# Substitutions in a minibinder against a leucine-rich repeat protein

The target was a leucine-rich repeat-containing domain protein from Rhabditida.

Target sequence: MITECTPNLTHLALDVNHLSTTILQRYFSGGVKSQGSRLRSLKICRMRITYRILFAIARGARNLIDLETSQMLSVDDRFLAILGDNCRQLRCINLNGCRWVSDKGMAALARRCPLREVRIRGTACTDKSIYTLAQFCPDLEWISYADYSGNTLNITIH

Starting binder sequence: LNFTYNVLMKELMMMLYDRLEGWLAGNPNYKVTQDTLDIVKEVLEAVKDSDNPEVKKEYKKLKKIKKKAKKVFAA

Predicted starting complex, target first:
């Protein structure tokens, strides 16, 4: 199994599959000693996972640099707050289609993570999130954003 | 450092200008609330003393349209 045969795995992509929640929970359990703490990059898309597993991911993948959680209904402001508290090296995050993410969650993340790339199309984030990113993320290089009317803004910085 | 801030604040002011302009023109895709006006006020205050020419240009434009939008919103 991936959890026992690849202890040095730094990149993991999980997509549209019904993976065992037991396997995911075990992989990210154990805090700083979890196998998930070795991950630098994680992609989770269109998976039906509980907030308990999401919280385990946020707490277990403490060295994460890149996170993609596009189109995940369970991803919300609570998850972002826990992610910000634990994944302090996070640089790139894709939250496209996570409709329950709002300015509150973005602020919690922006205040704690050295964000360089942020994708928040199809979320509940507003112009306030852009102001928050300007205030707290001096290394930002890319923003993908759509306002409430659907107008796309792609900002390349540099 | 200031480069990133200036770019983001310029882009933000341009987006806020477009929202106010579209709303004033009656475009139903644009909505203005008190939160919108509060964000505009905060952004203008944050950059009022900027030396960056692009930021200063957008500051002047946004300040003018904010006055017009505020009168319409209060009615």
């Amino acid at each position: 199994m991936i959890t026992e045969c690849t202890p040095n795995l730094t990149h993991l992509a999980l997509d549209v599959n019904h993976l065992s929640t037991t396997i995911l929970q075990r992989y990210f359990s154990g805090g700083v000693k979890s196998q998930g703490s070795r991950l630098r990059s994680l992609k989770i898309c269109r998976m039906r996972i509980t907030y308990r597993i999401l919280f385990a991911i946020a707490r277990g993948a403490r060295n994460l640099i890149d996170l993609e959680t596009s189109q995940m209904l369970s991803v919300d402001d609570r998850f972002l707050a826990i992610l910000g508290d634990n994944c302090r090296q996070l640089r790139c995050i894709n939250l496209n289609g996570c409709r329950w993410v709002s300015d509150k969650g973005m602020a919690a993340l922006a205040r704690r993570c050295p964000l360089r790339e942020v994708r928040i199309r199809g979320t509940a984030c507003t112009d306030k999130s852009i102001y928050t990113l300007a205030q707290f993320c001096p290394d930002l290089e890319w923003i993908s954003y759509a306002d409430y009317s659907g107008n796309t803004l792609n900002i390349t910085i540099h | 450092l200031n480069f990133t801030y200036n770019v983001l604040m310029k882009e933000l002011m341009m987006m806020l200008y477009d929202r106010l302009e579209g709303w004033l023109a009656g475009n139903p895709n644009y909505k203005v609330t008190q939160d919108t006006l509060d964000i505009v006020k905060e952004v203008l205050e944050a950059v009022k003393d900027s030396d960056n020419p692009e930021v200063k240009k957008e500051y002047k434009k946004l300040k003018k349209i904010k006055k017009k939008a505020k009168k319409v919103f209060a009615a």

All structures and binding effects described here were predicted by computation, and none was measured.

## Round 1: leucine 8 to histidine

Changing binder leucine 8 to histidine ranked far lower than the starting design, which served as the baseline. On the binder's first helix, Leu8 had nestled against target Ala134, Leu140, Ile155 and Ile157. The variant had no reliable predicted placement, plausibly because a polar ring suited that hydrophobic patch poorly.

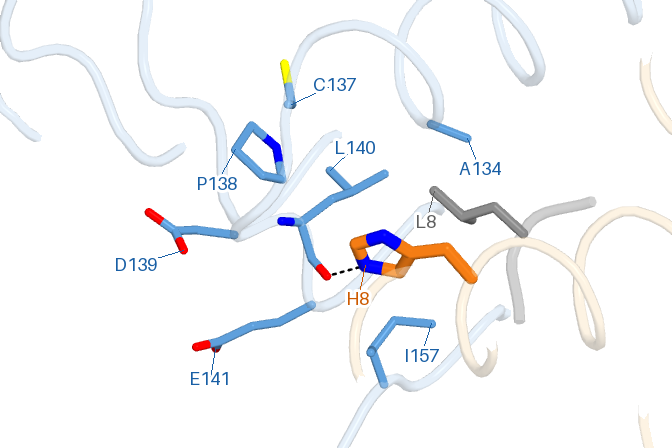
Binder leucine 8 to histidine, with the old side chain in gray, the new one in orange and target residues, including Ala134, Leu140 and Ile157, in blue. These views use one predicted model apiece and draw its polar contacts as dashes; some don't hold up in repeat predictions, and the text doesn't count them.

## Round 2: arginine 19 to isoleucine

The substitution of binder arginine 19 to isoleucine ranked far below the baseline. Further along the first helix, Arg19 had formed a salt bridge with target Asp127 and leaned on target Tyr148. Isoleucine had neither the charge nor the reach for that bridge, which may explain why no convincing complex emerged.

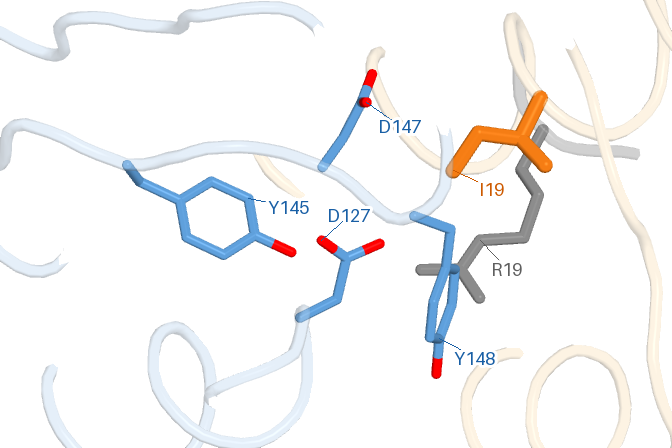
Binder arginine 19 to isoleucine, near target Asp127, Tyr145, Asp147 and Tyr148.

## Round 3: alanine 46 to glutamate

With binder alanine 46 changed to glutamate, the design ranked lower, so alanine stayed. This second-helix position only grazed target Tyr131, both before and after. The contacts did not explain the drop.

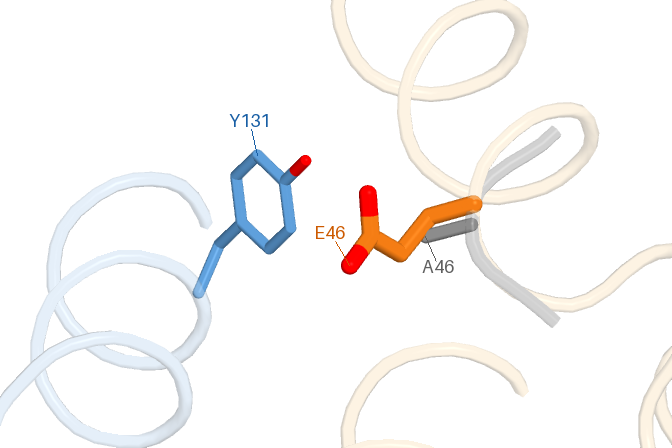
Binder alanine 46 to glutamate, beside target Tyr131.

## Round 4: glutamate 11 to methionine

Switching binder glutamate 11 to methionine left the ranking essentially unchanged, and the substitution was not kept. Both side chains reached from the first helix to target Ile155. The carbon portion of glutamate probably already supplied the packing that methionine could offer.

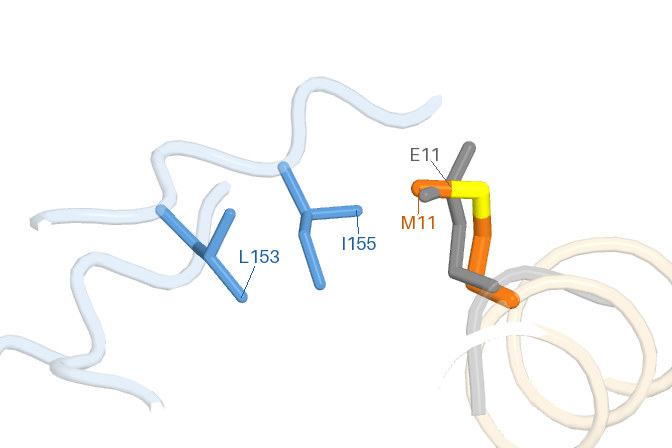
Binder glutamate 11 to methionine, with target Leu153 and Ile155.

## Round 5: threonine 4 to valine

Binder threonine 4 to valine ranked about level with the baseline, which was retained. Early in the first helix, Thr4 had hydrogen-bonded to the backbone of target Pro138 and touched target Pro138 and Ile157. Valine, similar in shape, preserved the packing without the bond. Binder Arg19 also traded its contact with target Tyr148 for a salt bridge to target Asp147. The threonine hydroxyl seemed dispensable, though that bridge may have compensated.

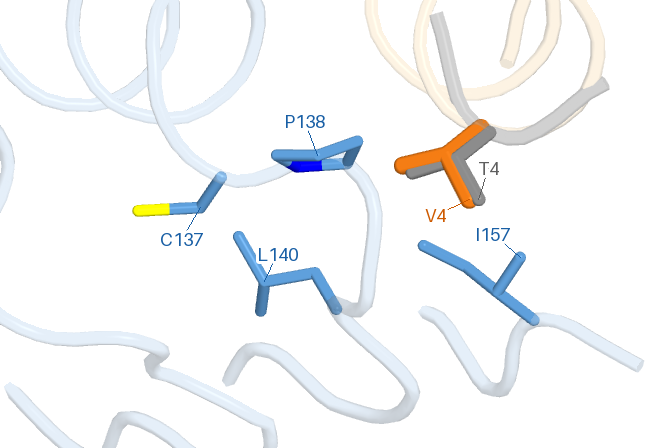
Binder threonine 4 to valine, near target Pro138, Leu140 and Ile157.

## Round 6: leucine 8 to phenylalanine

The design ranked far lower when binder leucine 8 became phenylalanine. Leucine's fit among target Ala134, Leu140, Ile155 and Ile157 gave way to an uncertain binding arrangement. Hydrophobicity alone was apparently insufficient, and the larger, rigid ring may not have fitted.

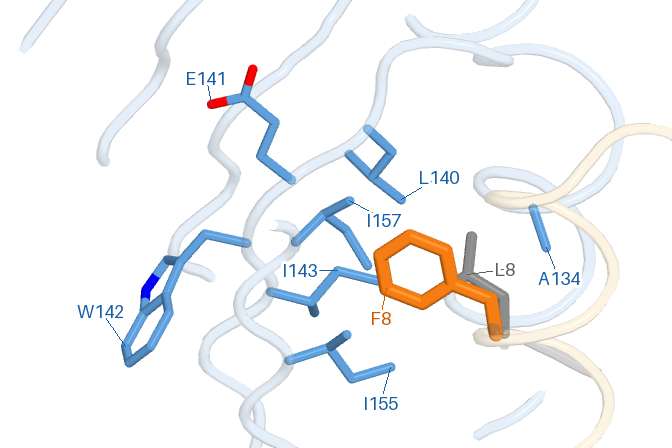
Binder leucine 8 to phenylalanine, among target Ala134, Leu140, Ile155 and Ile157.

## Round 7: leucine 12 to arginine

A far lower ranking followed the change of binder leucine 12 to arginine. From the middle of the first helix, Leu12 had rested against target Asp127, Ile130 and Tyr131. The variant could not be placed reliably. Despite the nearby aspartate, burying a charge against the isoleucine and tyrosine was probably too costly.

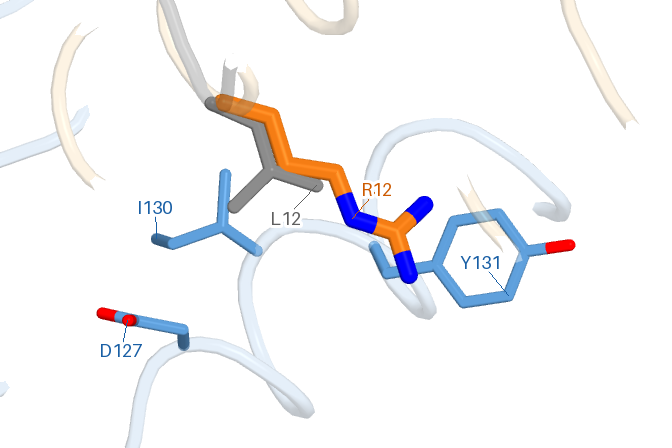
Binder leucine 12 to arginine, overlaid on the earlier design's pose, with target Asp127, Ile130 and Tyr131.

## Round 8: tyrosine 5 to isoleucine

Changing binder tyrosine 5 to isoleucine sent the design far down the ranking. The first-helix tyrosine had covered target Ala134, and without it the complex was poorly defined. A shorter, branched side chain may have been unable to cover the small alanine as the broad ring had.

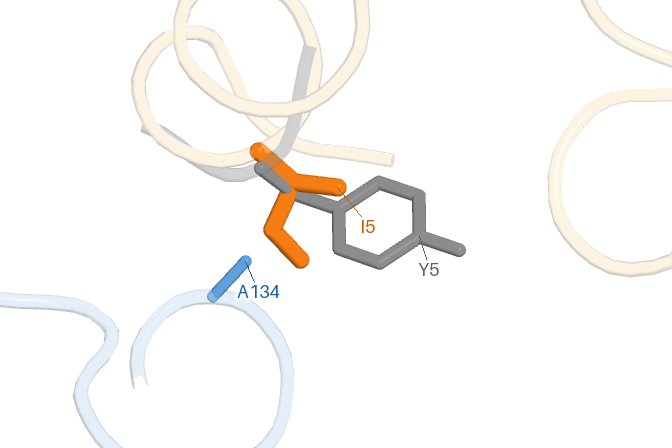
Binder tyrosine 5 to isoleucine, beside target Ala134.

## Round 9: leucine 12 to lysine

Binder leucine 12 to lysine ranked far lower than the baseline. No dependable arrangement replaced leucine's packing with target Asp127, Ile130 and Tyr131. Together with the arginine result, this suggested that the site needed nonpolar packing more than a charge partner for the aspartate.

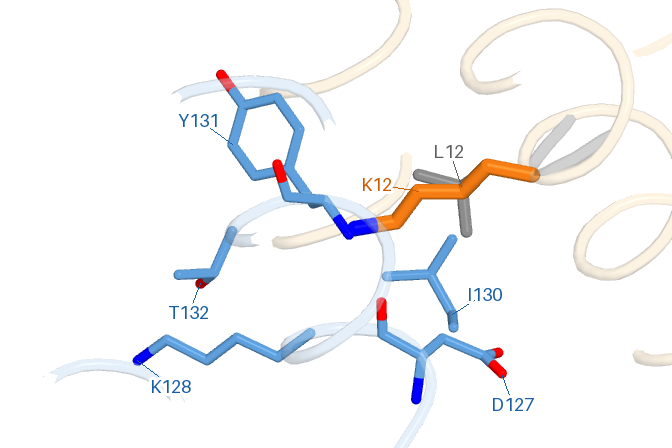
Binder leucine 12 to lysine, overlaid on the earlier design's pose, near target Asp127, Lys128, Ile130 and Tyr131.

## Round 10: arginine 19 to tryptophan

With binder arginine 19 changed to tryptophan, the design ranked far lower. Tryptophan could not reproduce the salt bridge to target Asp127, and the binder's position became uncertain. Aromatic bulk was apparently no replacement for charge, even with target Tyr148 nearby.

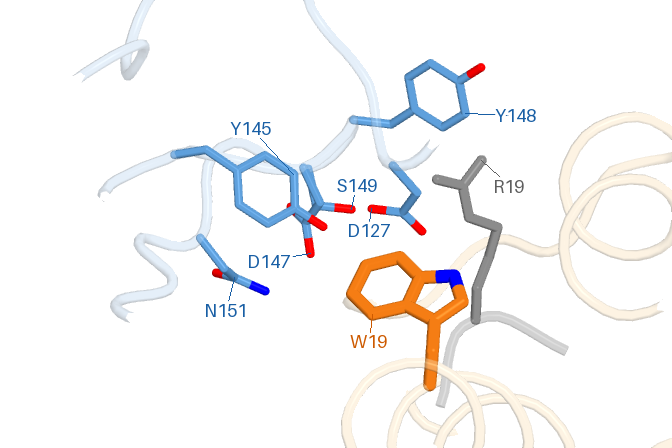
Binder arginine 19 to tryptophan, near target Asp127, Tyr145, Asp147 and Tyr148.

## Round 11: arginine 19 to leucine

The substitution of binder arginine 19 to leucine ranked lower. Leucine still touched target Tyr148, but the bridge to target Asp127 disappeared, as did the contact between binder Ile39 and target Lys128. Every uncharged replacement had now fallen short, pointing to the value of the bridge. Leucine's preserved packing may have softened its loss.

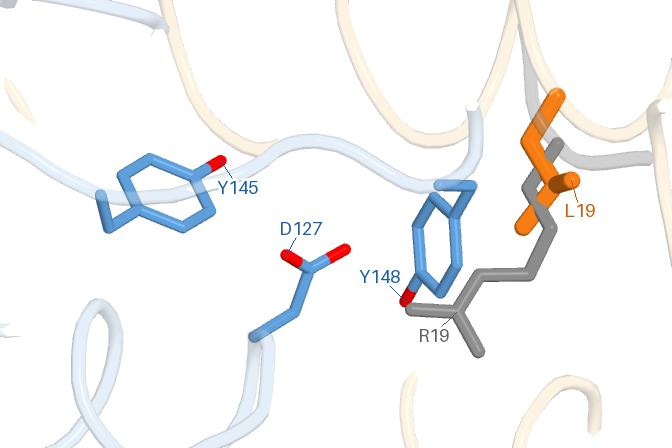
Binder arginine 19 to leucine, with target Asp127, Tyr145 and Tyr148.

## Round 12: threonine 4 to glutamate

The design ranked far lower after binder threonine 4 became glutamate. Threonine had sat against target Pro138 and Ile157, whereas the variant found no well-defined seat. Since valine had been tolerated, glutamate's length and charge were likelier causes than the missing hydroxyl.

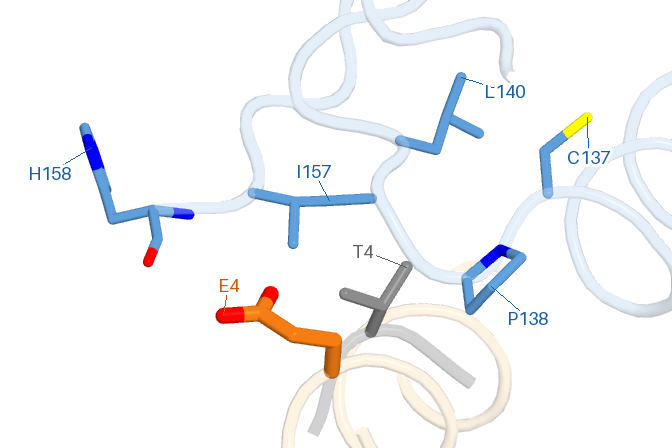
Binder threonine 4 to glutamate, near target Pro138, Leu140 and Ile157.

## Round 13: tyrosine 5 to arginine

Changing binder tyrosine 5 to arginine lowered the ranking. Where tyrosine had lain against target Ala134, arginine merely brushed it. Its long chain and flat tip may have imitated the ring better than isoleucine had, but only in part.

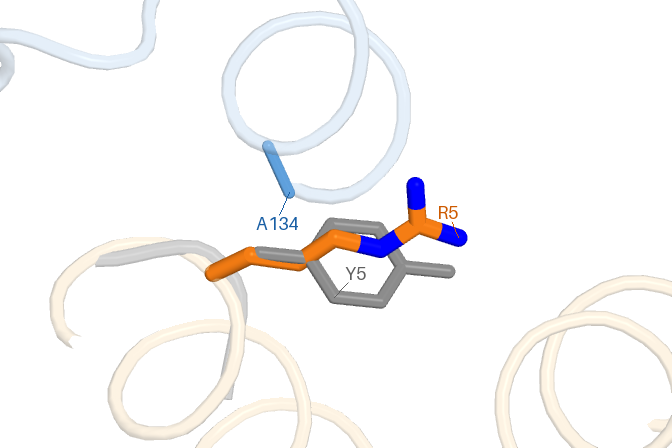
Binder tyrosine 5 to arginine, beside target Ala134.

## Round 14: leucine 8 to serine

Binder leucine 8 to serine ranked far below the baseline, which was still the starting design. The modelled complex was too uncertain to assign new contacts. Small, polar serine presumably left unfilled the space that leucine had occupied among target Ala134, Leu140, Ile155 and Ile157.

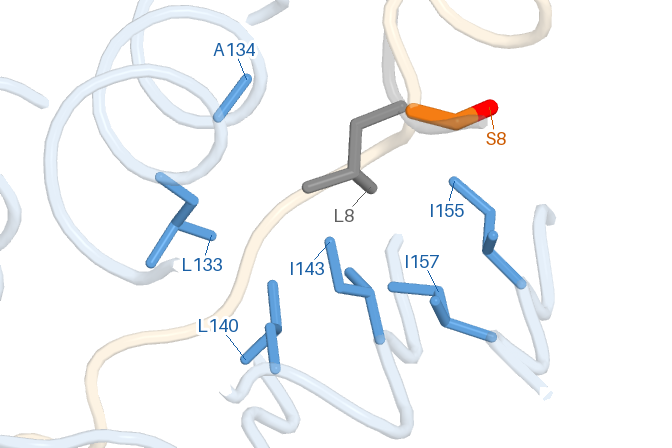
Binder leucine 8 to serine, overlaid on the earlier design's pose, among target Ala134, Leu140, Ile155 and Ile157.

## Round 15: phenylalanine 3 to arginine

With binder phenylalanine 3 changed to arginine, the design ranked higher and became the baseline. Near the start of the first helix, Phe3 had touched target Ile157 and His158. Arginine gave up the isoleucine contact, kept the histidine and hydrogen-bonded to its backbone. Binder Arg19 again exchanged target Tyr148 for a bridge to target Asp147. That exchange had brought no net gain in round 5, so the new hydrogen bond seemed the likelier benefit.

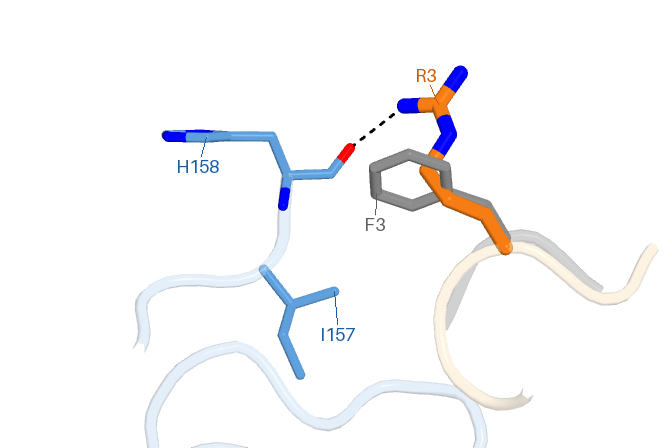
Binder phenylalanine 3 to arginine, with target Ile157 and His158.

## Round 16: leucine 1 to serine

Binder leucine 1 to serine ranked higher and joined Arg3 in the baseline. In the binder's opening loop, leucine had made no lasting contact with the target. Ser1 formed a hydrogen bond from its own backbone to that of target Pro138. The side chain therefore probably helped indirectly, perhaps by letting the chain end settle closer.

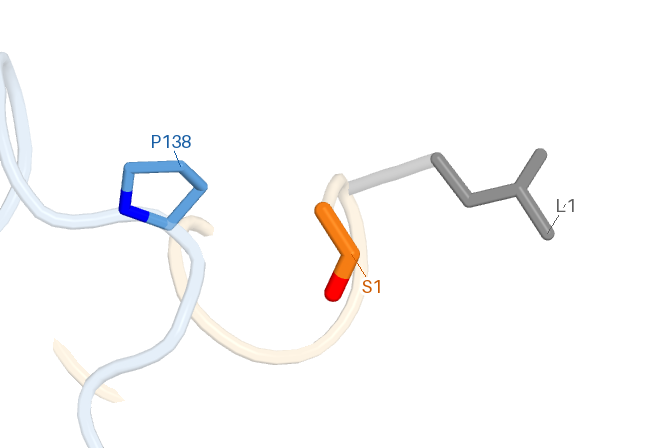
Binder leucine 1 to serine, with the old binder overlaid on the new pose beside target Pro138.

## Round 17: leucine 8 to phenylalanine

Repeated on the updated baseline, binder leucine 8 to phenylalanine ranked far lower. Leucine had by then been contacting target Ala134, Leu140, Ile143 and Ile157, and the ring once more left the binding arrangement unresolved. Binder Ser1 and Arg3 had apparently made this site no more accommodating, and leucine stayed.

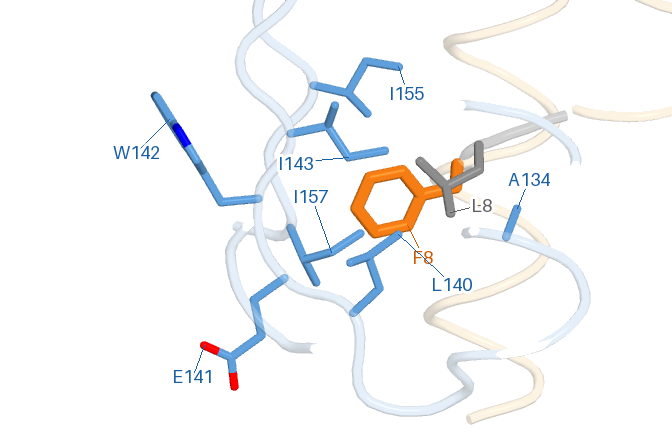
Binder leucine 8 to phenylalanine, among target Ala134, Leu140, Ile143 and Ile157.

## Round 18: isoleucine 39 to phenylalanine

Changing binder isoleucine 39 to phenylalanine ranked far higher, and the substitution was kept. From the second helix, isoleucine had reached only target Lys128, while the ring also spread across target Asp127 and Tyr131. Elsewhere, binder Asp35 gained a salt bridge to target Lys128, and binder Leu8 exchanged target Ile143 for target Ile130 and Leu133. Binder Leu16 lost touch with target Asp127, and binder Arg19 lost its bridge to target Asp147. The broad ring plausibly seated both binder helices better against the target helix.

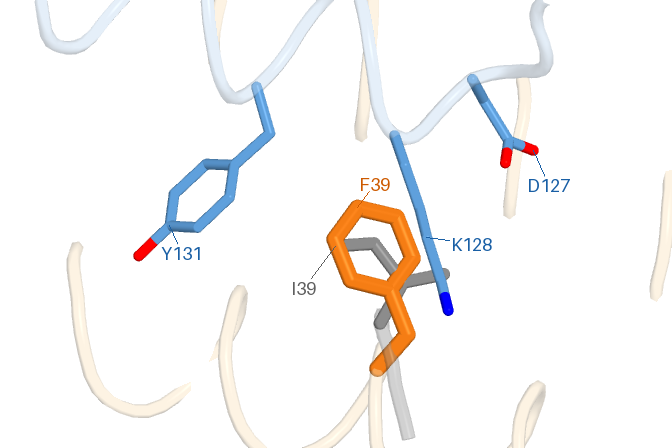
Binder isoleucine 39 to phenylalanine, with target Asp127, Lys128 and Tyr131.

## The final design

The best design combined leucine 1 to serine, phenylalanine 3 to arginine and isoleucine 39 to phenylalanine. It ranked far higher than the start, and its interface was predicted with confidence.

Final binder sequence: SNRTYNVLMKELMMMLYDRLEGWLAGNPNYKVTQDTLDFVKEVLEAVKDSDNPEVKKEYKKLKKIKKKAKKVFAA

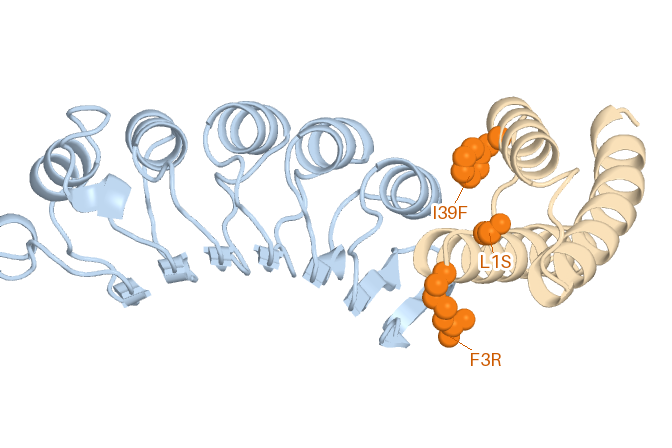
The whole final complex, with the target in pale blue, the binder in pale orange and side chains that differ from the start as orange spheres.

## What this target wanted from a binder

The predictions favored a closely fitted hydrophobic face on the first helix. Binder Leu8 belonged against the patch around target Ala134, Leu140 and Ile157, and binder Leu12 against target Ile130 and Tyr131. Flanking them, the preferred binder residues were Tyr5, covering target Ala134, and Arg19, pairing with target Asp127. On the second helix, an aromatic ring at position 39, spanning target Asp127, Lys128 and Tyr131, gave the largest predicted gain.

At the binder's tip, the predictions preferred polar Ser1 and Arg3 to the original hydrophobic residues, although neither appeared among the final interface contacts, leaving the reason tentative. Binder position 4 accepted compact, uncharged threonine or valine, and position 11 accepted glutamate or methionine.

The predictions argued against polar or aromatic replacements at binder position 8, positive charge at 12, loss of the ring at 5, hydrophobic replacements at 19, and glutamate at 4 or 46.